A glycine set in a helix, with no side chain to shield the backbone, is the most distinctive residue of the site examined here. The target is a DUF1176 domain-containing protein from Aurantimonadaceae, possibly a single domain of it, and the binder is a 126-residue nanobody. The structures and binding effects that follow, however plausible, are computed predictions and not measurements.

Target sequence: MTIRRSVFLTLAALAPLALQALPARAIDQTLPSAEEPAAEDDYMDDRSTPEQLVRSLYNAINRHEYLRAWSYFSEDSGRPDFETFAKGYETTGGVRLKLGEPTSDGAAGSIYTSVPTVIEATGTDGAVRVFTGCYVTRFVQPANQATPPFVPLQIDKSTLRPARTKFDETSGDCPAGGE

Starting nanobody: EVQLLESGGGLVQAGDSLRLSCAASGRTYSINVIGWFRQAPGKEREFVAAIYWSGDDTYYADSVKGRFTISRDNAKNTVYLQMNSLKPEDTAIYYCAAQVAVFGFLHPEPELFLYWGQGTQVTVSS

Predicted complex (target, then binder):
Amino acid sequence: MTIRRSVFLTLAALAPLALQALPARAIDQTLPSAEEPAAEDDYMDDRSTPEQLVRSLYNAINRHEYLRAWSYFSEDSGRPDFETFAKGYETTGGVRLKLGEPTSDGAAGSIYTSVPTVIEATGTDGAVRVFTGCYVTRFVQPANQATPPFVPLQIDKSTLRPARTKFDETSGDCPAGGE
Amino acid sequence: EVQLLESGGGLVQAGDSLRLSCAASGRTYSINVIGWFRQAPGKEREFVAAIYWSGDDTYYADSVKGRFTISRDNAKNTVYLQMNSLKPEDTAIYYCAAQVAVFGFLHPEPELFLYWGQGTQVTVSS
């Protein structure tokens, strides 16, 4: 009795409140939850510019709204059927996006805009991969569309490849002629 | 739609080399990745090698790394698989396959490749 009480009495007299030793000014030591990407989860469907179209694509991806994501691609883009498209994102946890300075060119009644693009894709397994490339959008001027169906601003082509550099150091890569 | 046509398979001895070709036609501008899978009798289809359509970036399965080289001839829309130092374990039907650029991750899962060739047999005898 004496040996147990002597040892634990010394530690027990200090132990009851040892785990409650908060700093005198620790009231504002909240968790760093301000870094939560709540603003990245807000719905964004903006076809007003090529850049906003690409941002809306990845907004849809990050919200798991794969039909909306699929709808931003034209039929001529070579997009797969919806089921296959959606399956291709099953292991994607999230994507960070960075866009470069777009360039535009006119051809046959359309404006084609090349958007230099970098993505950082984080898998559901936590793996991180950086891709660089280009999105090409096609704008058939709405004032010149006189018959159904209406053709909105759409992604006409996309190319992505692994970046050799980290996300913050990578630039998008649009070859001449929108490739 | 994209069509893929393999050629160059055959019967060789262990230690020999072979080159497979995959000619792509149709809407080839929609391709992001093109590569090779193989299937041995009684086994599942497995990834071999891939190359990005716009660039020189390549991937290899560990079992072929250092022995196989994938390359692309843009003028011919053709991808090649140079297979050196062949082993009996390399015996399989080799399939050319393509993945389109709309996928966020490149994964070597067969179900994520939309277009497939008919396959070409490679047999390596001991």

Numbering is sequential along each chain, not by an antibody scheme. Substituted residues are always the binder's, and the residues they contact are the target's. Each candidate is made from, and compared with, the incumbent, the best design so far.

The first candidate combines Tyr52Val and Phe103Val. Tyr52 in CDR2 rests on Leu160, Arg161 and Pro162, and Phe103 in CDR3 on Pro80, Phe85 and the helical glycine, Gly88. After these substitutions, the predicted affinity is lower, and the starting design stays. No reliable binding mode emerges, but valine probably cannot cover as much surface as an aromatic ring.

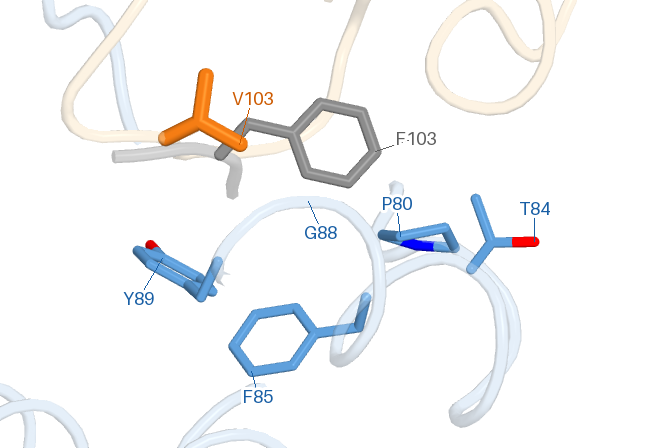
Phe103Val near target Pro80, Phe85 and Gly88, with the old side chain gray, the new one orange and target residues blue. Only one of the repeated predictions is pictured each time, with dashes for its possible hydrogen bonds; the text follows the consensus of the predictions, so the two can differ.

Arg27Leu and His107Gln come next. Arg27 in CDR1 lies against Asp76 and hydrogen-bonds to its backbone, while His107 in CDR3 hydrogen-bonds to Thr91. This variant is predicted to bind worse and is dropped. Its placement is uncertain. Leucine cannot make arginine's hydrogen bond, and glutamine may not reproduce histidine's geometry.

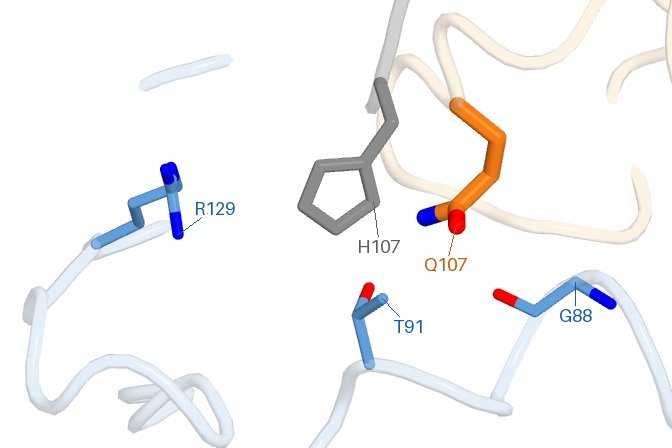
His107Gln near target Gly88, Thr91 and Arg129.

Ala101Met and Val102Pro alter adjacent CDR3 residues. Ala101 touches Ser158, and Val102 sits against Phe73, Arg79, Pro80 and Phe85. With this pair, predicted binding improves greatly, giving a new incumbent. Met101 takes over the valine's patch, while Pro102 meets Phe73, Tyr135, Ser158 and Leu160. The binder's Asn32 gains a hydrogen bond to the Ser158 backbone, and its Phe103 leaves Pro80. Together the new residues appear to fill the largely hydrophobic surface more completely.

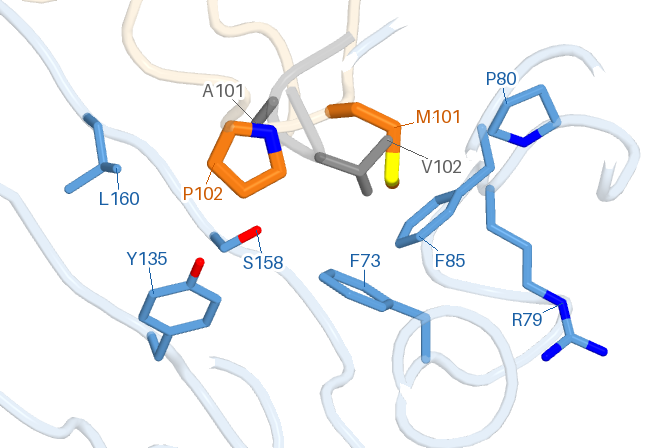
Ala101Met and Val102Pro among target Phe73, Pro80, Phe85, Tyr135 and Leu160.

Glu109Asp and Tyr115Gln replace CDR3 residues with no persistent target contact. The pair likely disfavors complex formation by a wide margin and is discarded. The complex cannot be modelled with confidence, and lost contacts offer no explanation. Tyr115 may help support the loop's shape.

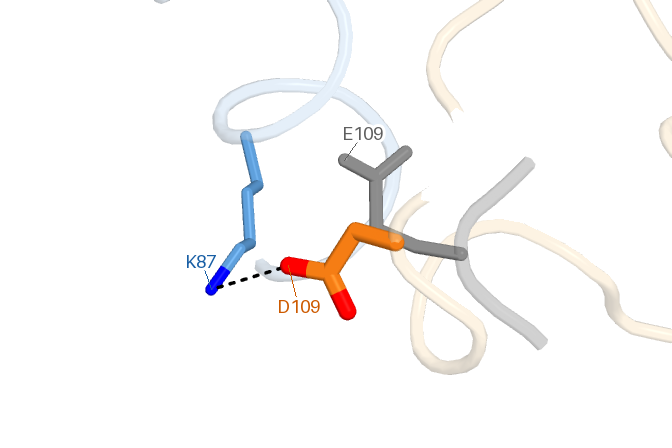
Glu109Asp near target Lys87.

The following candidate pairs Tyr29Ser with Glu109Lys. Tyr29 in CDR1 leans on Lys157, whereas Glu109 has no lasting partner. The computed affinity is higher, and both substitutions are carried forward. Ser29 stays against Lys157 and adds a hydrogen bond to it, and Lys109 forms a salt bridge with Glu90. Elsewhere in the binder, Arg27 bonds to the Asp156 backbone, and Asp57 and Tyr59 engage Arg129. Better polar pairing is a plausible cause, though neither substitution is tested alone.

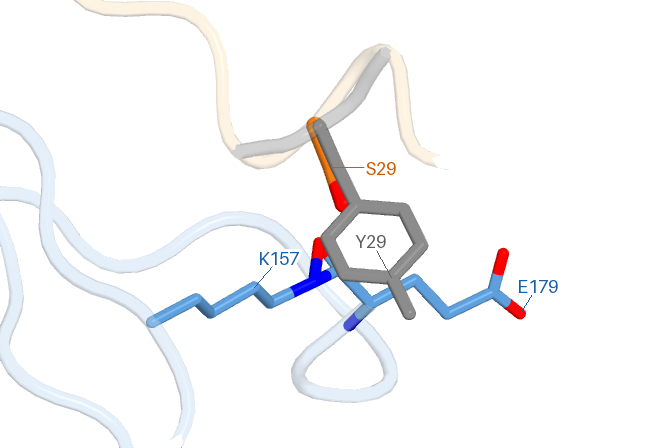
Tyr29Ser near target Lys157 and Glu179.

Phe103Glu and Tyr115Asn both fall in CDR3, where Phe103 now lies on Gly88 and Tyr89, and Tyr115 grazes Gly78. The variant is expected to bind far worse and is set aside. No dependable pose is found. A carboxylate is probably costly to bury against the helix, and the loop may again miss its tyrosine.

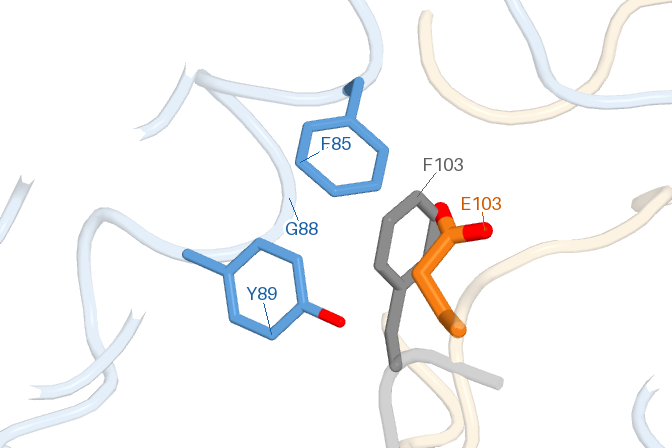
Phe103Glu near target Phe85, Gly88 and Tyr89.

Met101Gln is tested with Phe105Leu. Met101 covers Phe73, Arg79, Pro80 and Phe85, and Phe105, also in CDR3, spans Ala121, Thr122, Gly123, Arg129 and Phe131 on the target's strands. Predicted binding suffers badly, so the incumbent stands. Gln101 only skims its surroundings, Leu105 retains just Arg129 and Phe131, and CDR1 loses bonds to Asp156 and Lys157. An amide seems ill suited to methionine's nonpolar patch, and leucine too small for the strand surface.

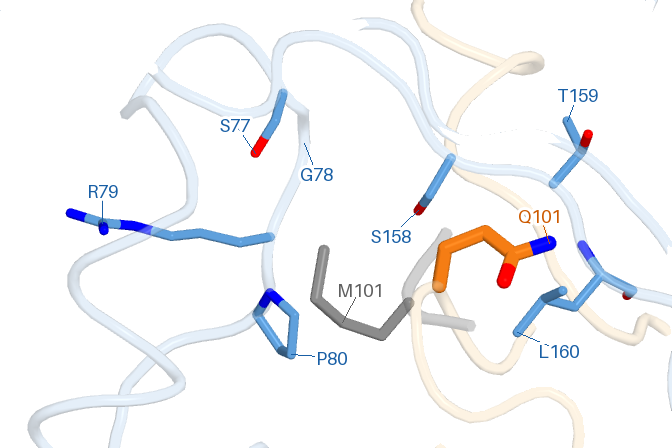
Met101Gln near target Gly78, Arg79, Pro80 and Ser158.

In CDR2, Tyr52Phe accompanies Asp57Tyr. Tyr52 contacts Arg161 and Pro162, while Asp57 touches Pro162 and forms salt bridges with Arg129 and Arg164. These substitutions likely weigh heavily against complex formation and are not kept. Phe52 preserves the tyrosine's contacts and adds Phe131, which the binder's Phe105 gives up, but Tyr57 holds only Pro162. The missing charge pairs are the more visible cause, although the lost hydroxyl at position 52 may contribute.

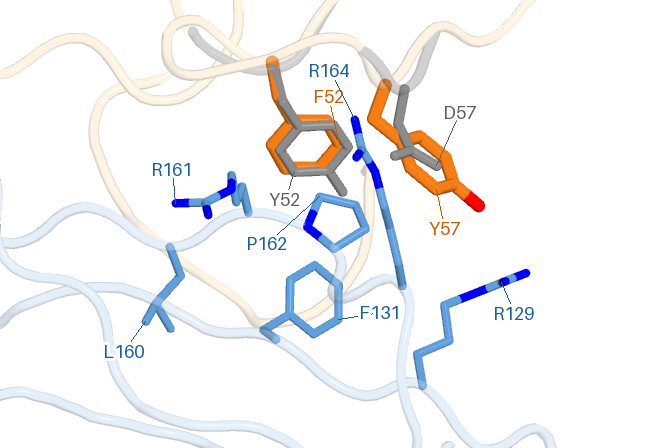
Tyr52Phe and Asp57Tyr near target Arg129, Phe131, Arg161, Pro162 and Arg164.

Arg27Gln and Phe103Gln introduce amides. Arg27 bonds to the backbones of Asp76 and Asp156 and pairs with the Asp156 carboxylate, and Phe103 covers Gly88 and Tyr89. After the change, the modelled affinity is much lower, and the incumbent remains. Gln27 finds no stable partner, Gln103 keeps only Gly88, and the binder's Ser29 and Asn32 each lose a hydrogen bond. Glutamine apparently replaces neither the charge nor the ring, and a new backbone bond from binder Pro102 to Tyr89 does not compensate.

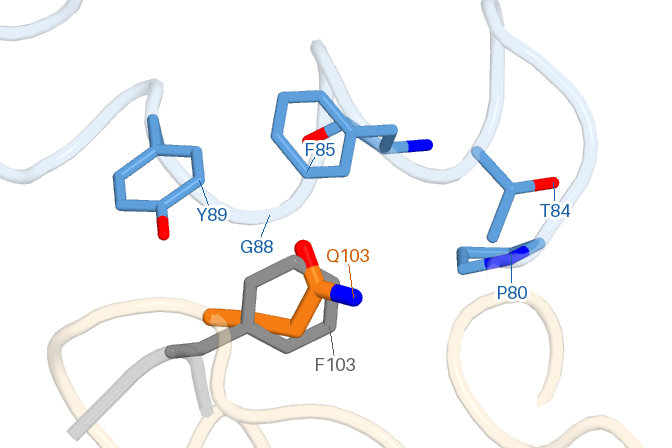
Phe103Gln near target Phe85, Gly88 and Tyr89.

The next candidate carries Asn32Leu and Tyr59Gln. Asn32 in CDR1 touches Thr159 and hydrogen-bonds to the backbones of Ser158 and Leu160, while Tyr59 in CDR2 bonds to Arg129. This variant is predicted to bind much worse and goes no further. Leu32 merely brushes Leu160 and Arg161, and Gln59 disengages. Exposed strand backbone presumably needs a polar partner such as the asparagine amide, which leucine cannot imitate.

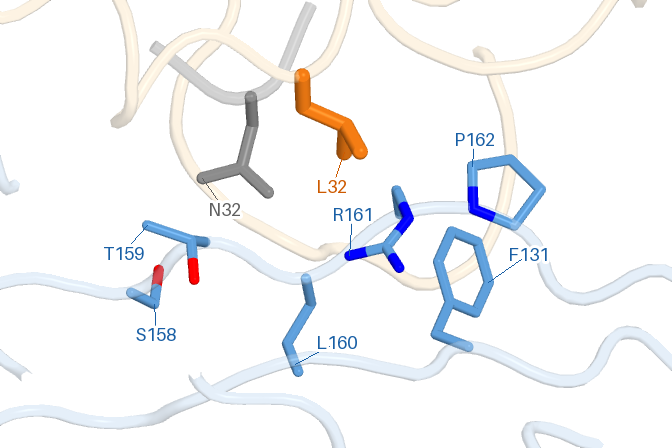
Asn32Leu near target Ser158, Thr159, Leu160 and Arg161.

Val33Asn is combined with His107Ile. Val33 in CDR1 has no regular target contact, whereas His107 lies against Gly88 and Thr91 and bonds to the Gly88 backbone. Binding suffers in the prediction, and neither substitution is retained. Asn33 remains unengaged, Ile107 touches only Gly88, and the binder's Arg27 and Asn32 each lose a backbone hydrogen bond. Taken with the earlier glutamine variant, this suggests that position 107 benefits from both the shape and the polarity of histidine.

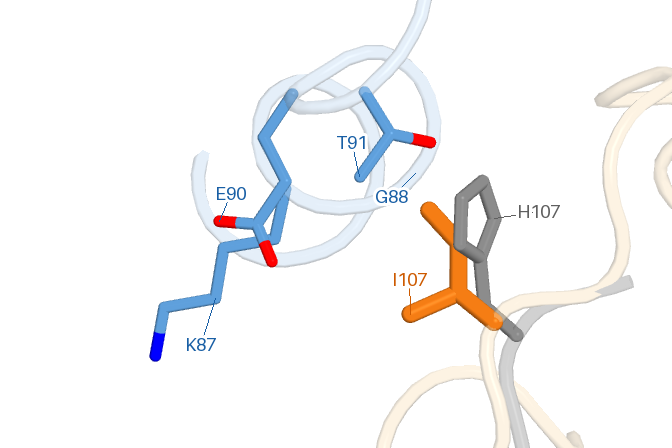
His107Ile near target Gly88 and Thr91.

Gly104Pro and Leu114Gln return to CDR3, where Gly104 makes only glancing contact with Phe131 and Leu114 rests on Gly78. The pair likely favors complex formation, and the candidate becomes the incumbent. Pro104 fits against Tyr89, Thr92, Ala121 and Phe131, Gln114 meets Pro80, and the binder's Phe105 trades Phe131 for Thr92. Proline may fill a vacant space while stiffening the loop, though its share cannot be separated from glutamine's. The gain comes despite Asp57 and Tyr59 losing their bonds to the target's Arg129.

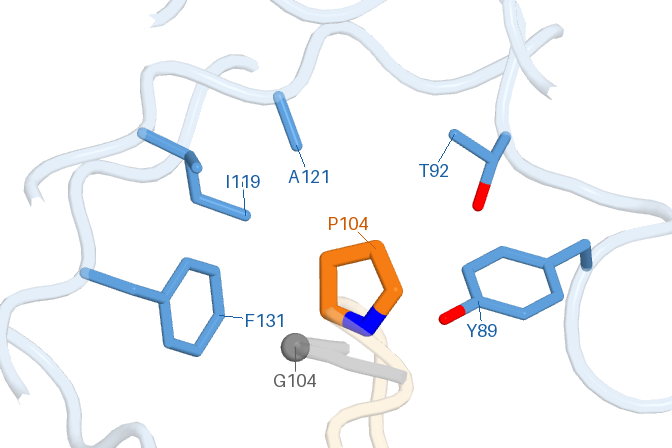
Gly104Pro among target Tyr89, Thr92, Ala121 and Phe131.

Asp56Asn is paired with Phe105Leu. Asp56 in CDR2 has no consistent partner, and Phe105 now covers Thr92, Ala121, Thr122, Gly123 and Arg129. After these substitutions, the expected affinity is lower, leaving the incumbent in place. Asn56 is likewise unengaged, while Leu105 only grazes Arg129 and Phe131. The salt bridge from binder Glu111 to Lys87 also disappears. As before, leucine seems to lack the breadth of a phenyl ring.

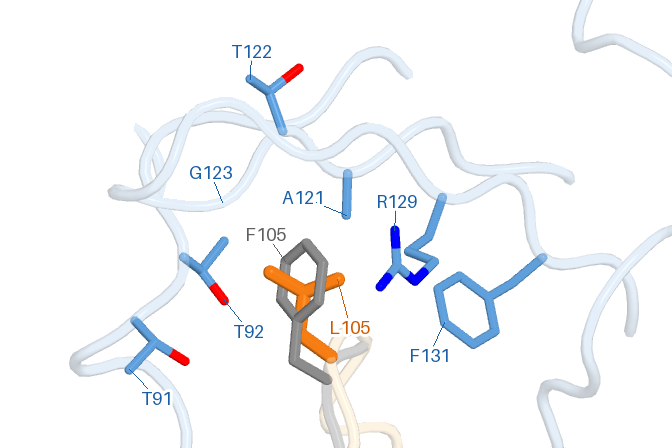
Phe105Leu near target Thr92, Ala121, Gly123, Arg129 and Phe131.

Arg27Tyr and Tyr52Leu follow. Arg27 links Asp76 and Asp156, and Tyr52 lies along Arg161 and Pro162. The variant is computed to bind far worse and is rejected. Tyr27 hydrogen-bonds to Asp156 and touches Lys157, but the salt bridge and the link to Asp76 are gone. Leu52 reaches only Pro162. A neutral hydrogen bond is probably a poor exchange for a charge pair in this acidic region.

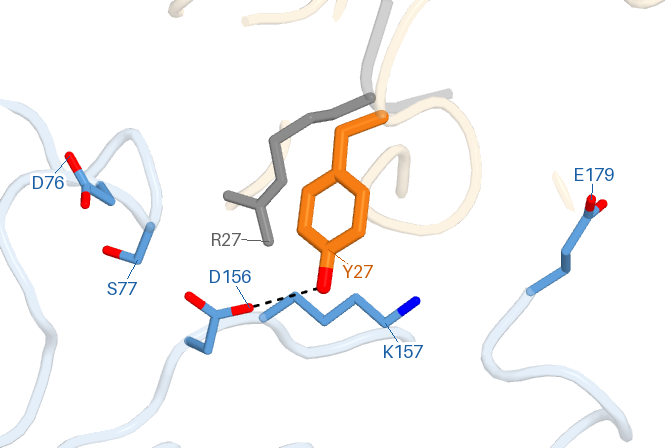
Arg27Tyr near target Asp76, Asp156 and Lys157.

Arg27Ser and Tyr52Thr revisit those positions, with their respective contacts to the two aspartates and to Arg161 and Pro162. Predicted binding suffers severely, and the incumbent is unchanged. Ser27 makes no lasting contact, Thr52 keeps only Pro162, and the binder's Pro104 slips off Thr92. Both new side chains are polar, but they appear too short to reach the original partners.

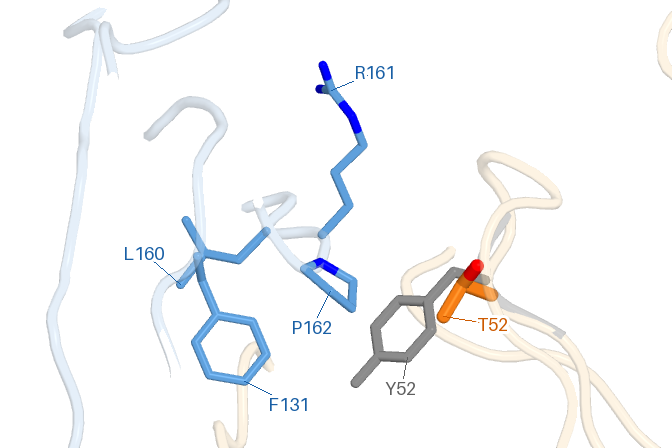
Tyr52Thr near target Arg161 and Pro162.

Pro102Leu and Phe105His lie in the middle of CDR3. Pro102 contacts Phe73, Tyr135, Ser158 and Leu160, and Phe105 extends from Thr92 across the strands to Arg129. The pair likely disfavors complex formation strongly and is abandoned. Leu102 shifts to Phe131 and Leu160. His105 hydrogen-bonds to Arg129 and keeps Gly123 but loses its other partners, while the binder's Glu111 and Leu112 lose contacts with Lys87. Proline's compact shape and phenylalanine's broad nonpolar face seem to matter more than an added hydrogen bond.

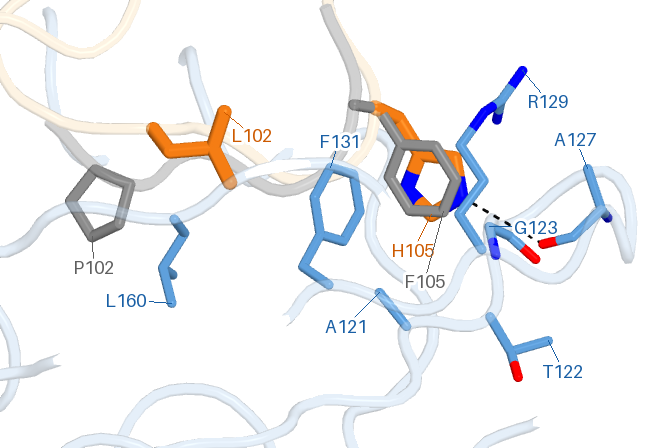
Pro102Leu and Phe105His near target Gly123, Arg129, Phe131 and Leu160.

Thr28Ser is tested with Phe103Val. Thr28 in CDR1 has no sustained contact, and Phe103 sits on Gly88 and Tyr89. After these substitutions, the predicted affinity is much lower, and the incumbent holds. Ser28 is also unengaged and Val103 keeps both partners, so contacts explain little, although the binder's Asn32 loses its bond to Ser158 and its Phe105 leaves Thr92. Every candidate lacking Phe103 fares worse, which suggests that a flat ring suits the exposed glycine.

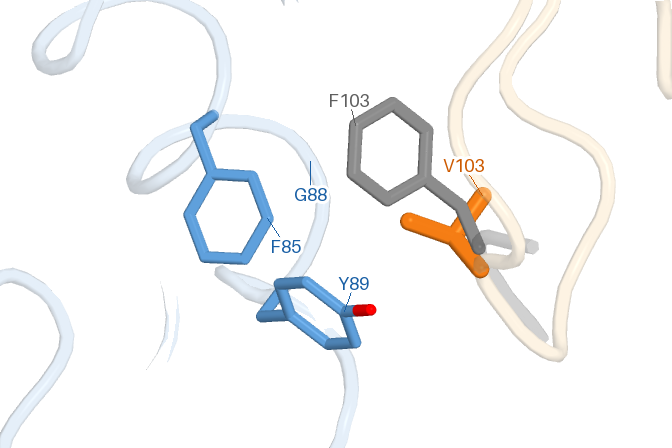
Phe103Val near target Phe85, Gly88 and Tyr89.

The best design overall is therefore the standing incumbent, which carries Tyr29Ser, Ala101Met, Val102Pro, Gly104Pro, Glu109Lys and Leu114Gln. It is predicted to bind far better than the starting nanobody, and its interface is modelled with confidence.

Final nanobody: EVQLLESGGGLVQAGDSLRLSCAASGRTSSINVIGWFRQAPGKEREFVAAIYWSGDDTYYADSVKGRFTISRDNAKNTVYLQMNSLKPEDTAIYYCAAQVMPFPFLHPKPELFQYWGQGTQVTVSS

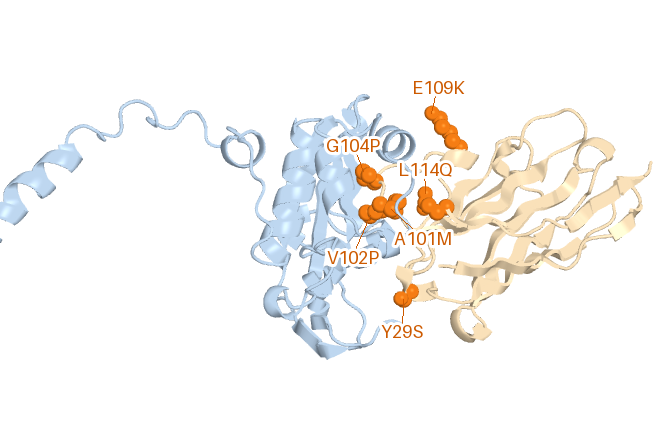
The final complex, with the target pale blue, the binder pale orange and the side chains that differ from the start as orange spheres.

The predictions favor a closely fitted, nonpolar CDR3 core. Binder Met101 covers the target's Phe73, Pro80 and Phe85, Pro102 fits by Tyr135 and Leu160, and Pro104 sits between Tyr89 and Phe131. Phenylalanine is preferred at position 103, over Gly88 and Tyr89, and at 105, over Ala121 to Gly123. In CDR2, tyrosine at 52 suits Arg161 and Pro162.

Around that core, the predictions favor matched polar groups: binder Arg27 for Asp76 and Asp156, Ser29 for Lys157, Asn32 for the Ser158 and Leu160 backbones, His107 for Gly88 and Thr91, Lys109 for Glu90, and Glu111 for Lys87. Because substitutions come in pairs, these individual preferences remain inferences. The changes to avoid are shrinking the aromatic residues, putting polar or charged side chains in the core, removing the charge at 27 or 57, making 32 or 107 hydrophobic, and replacing Tyr115 merely because it makes little contact with the target.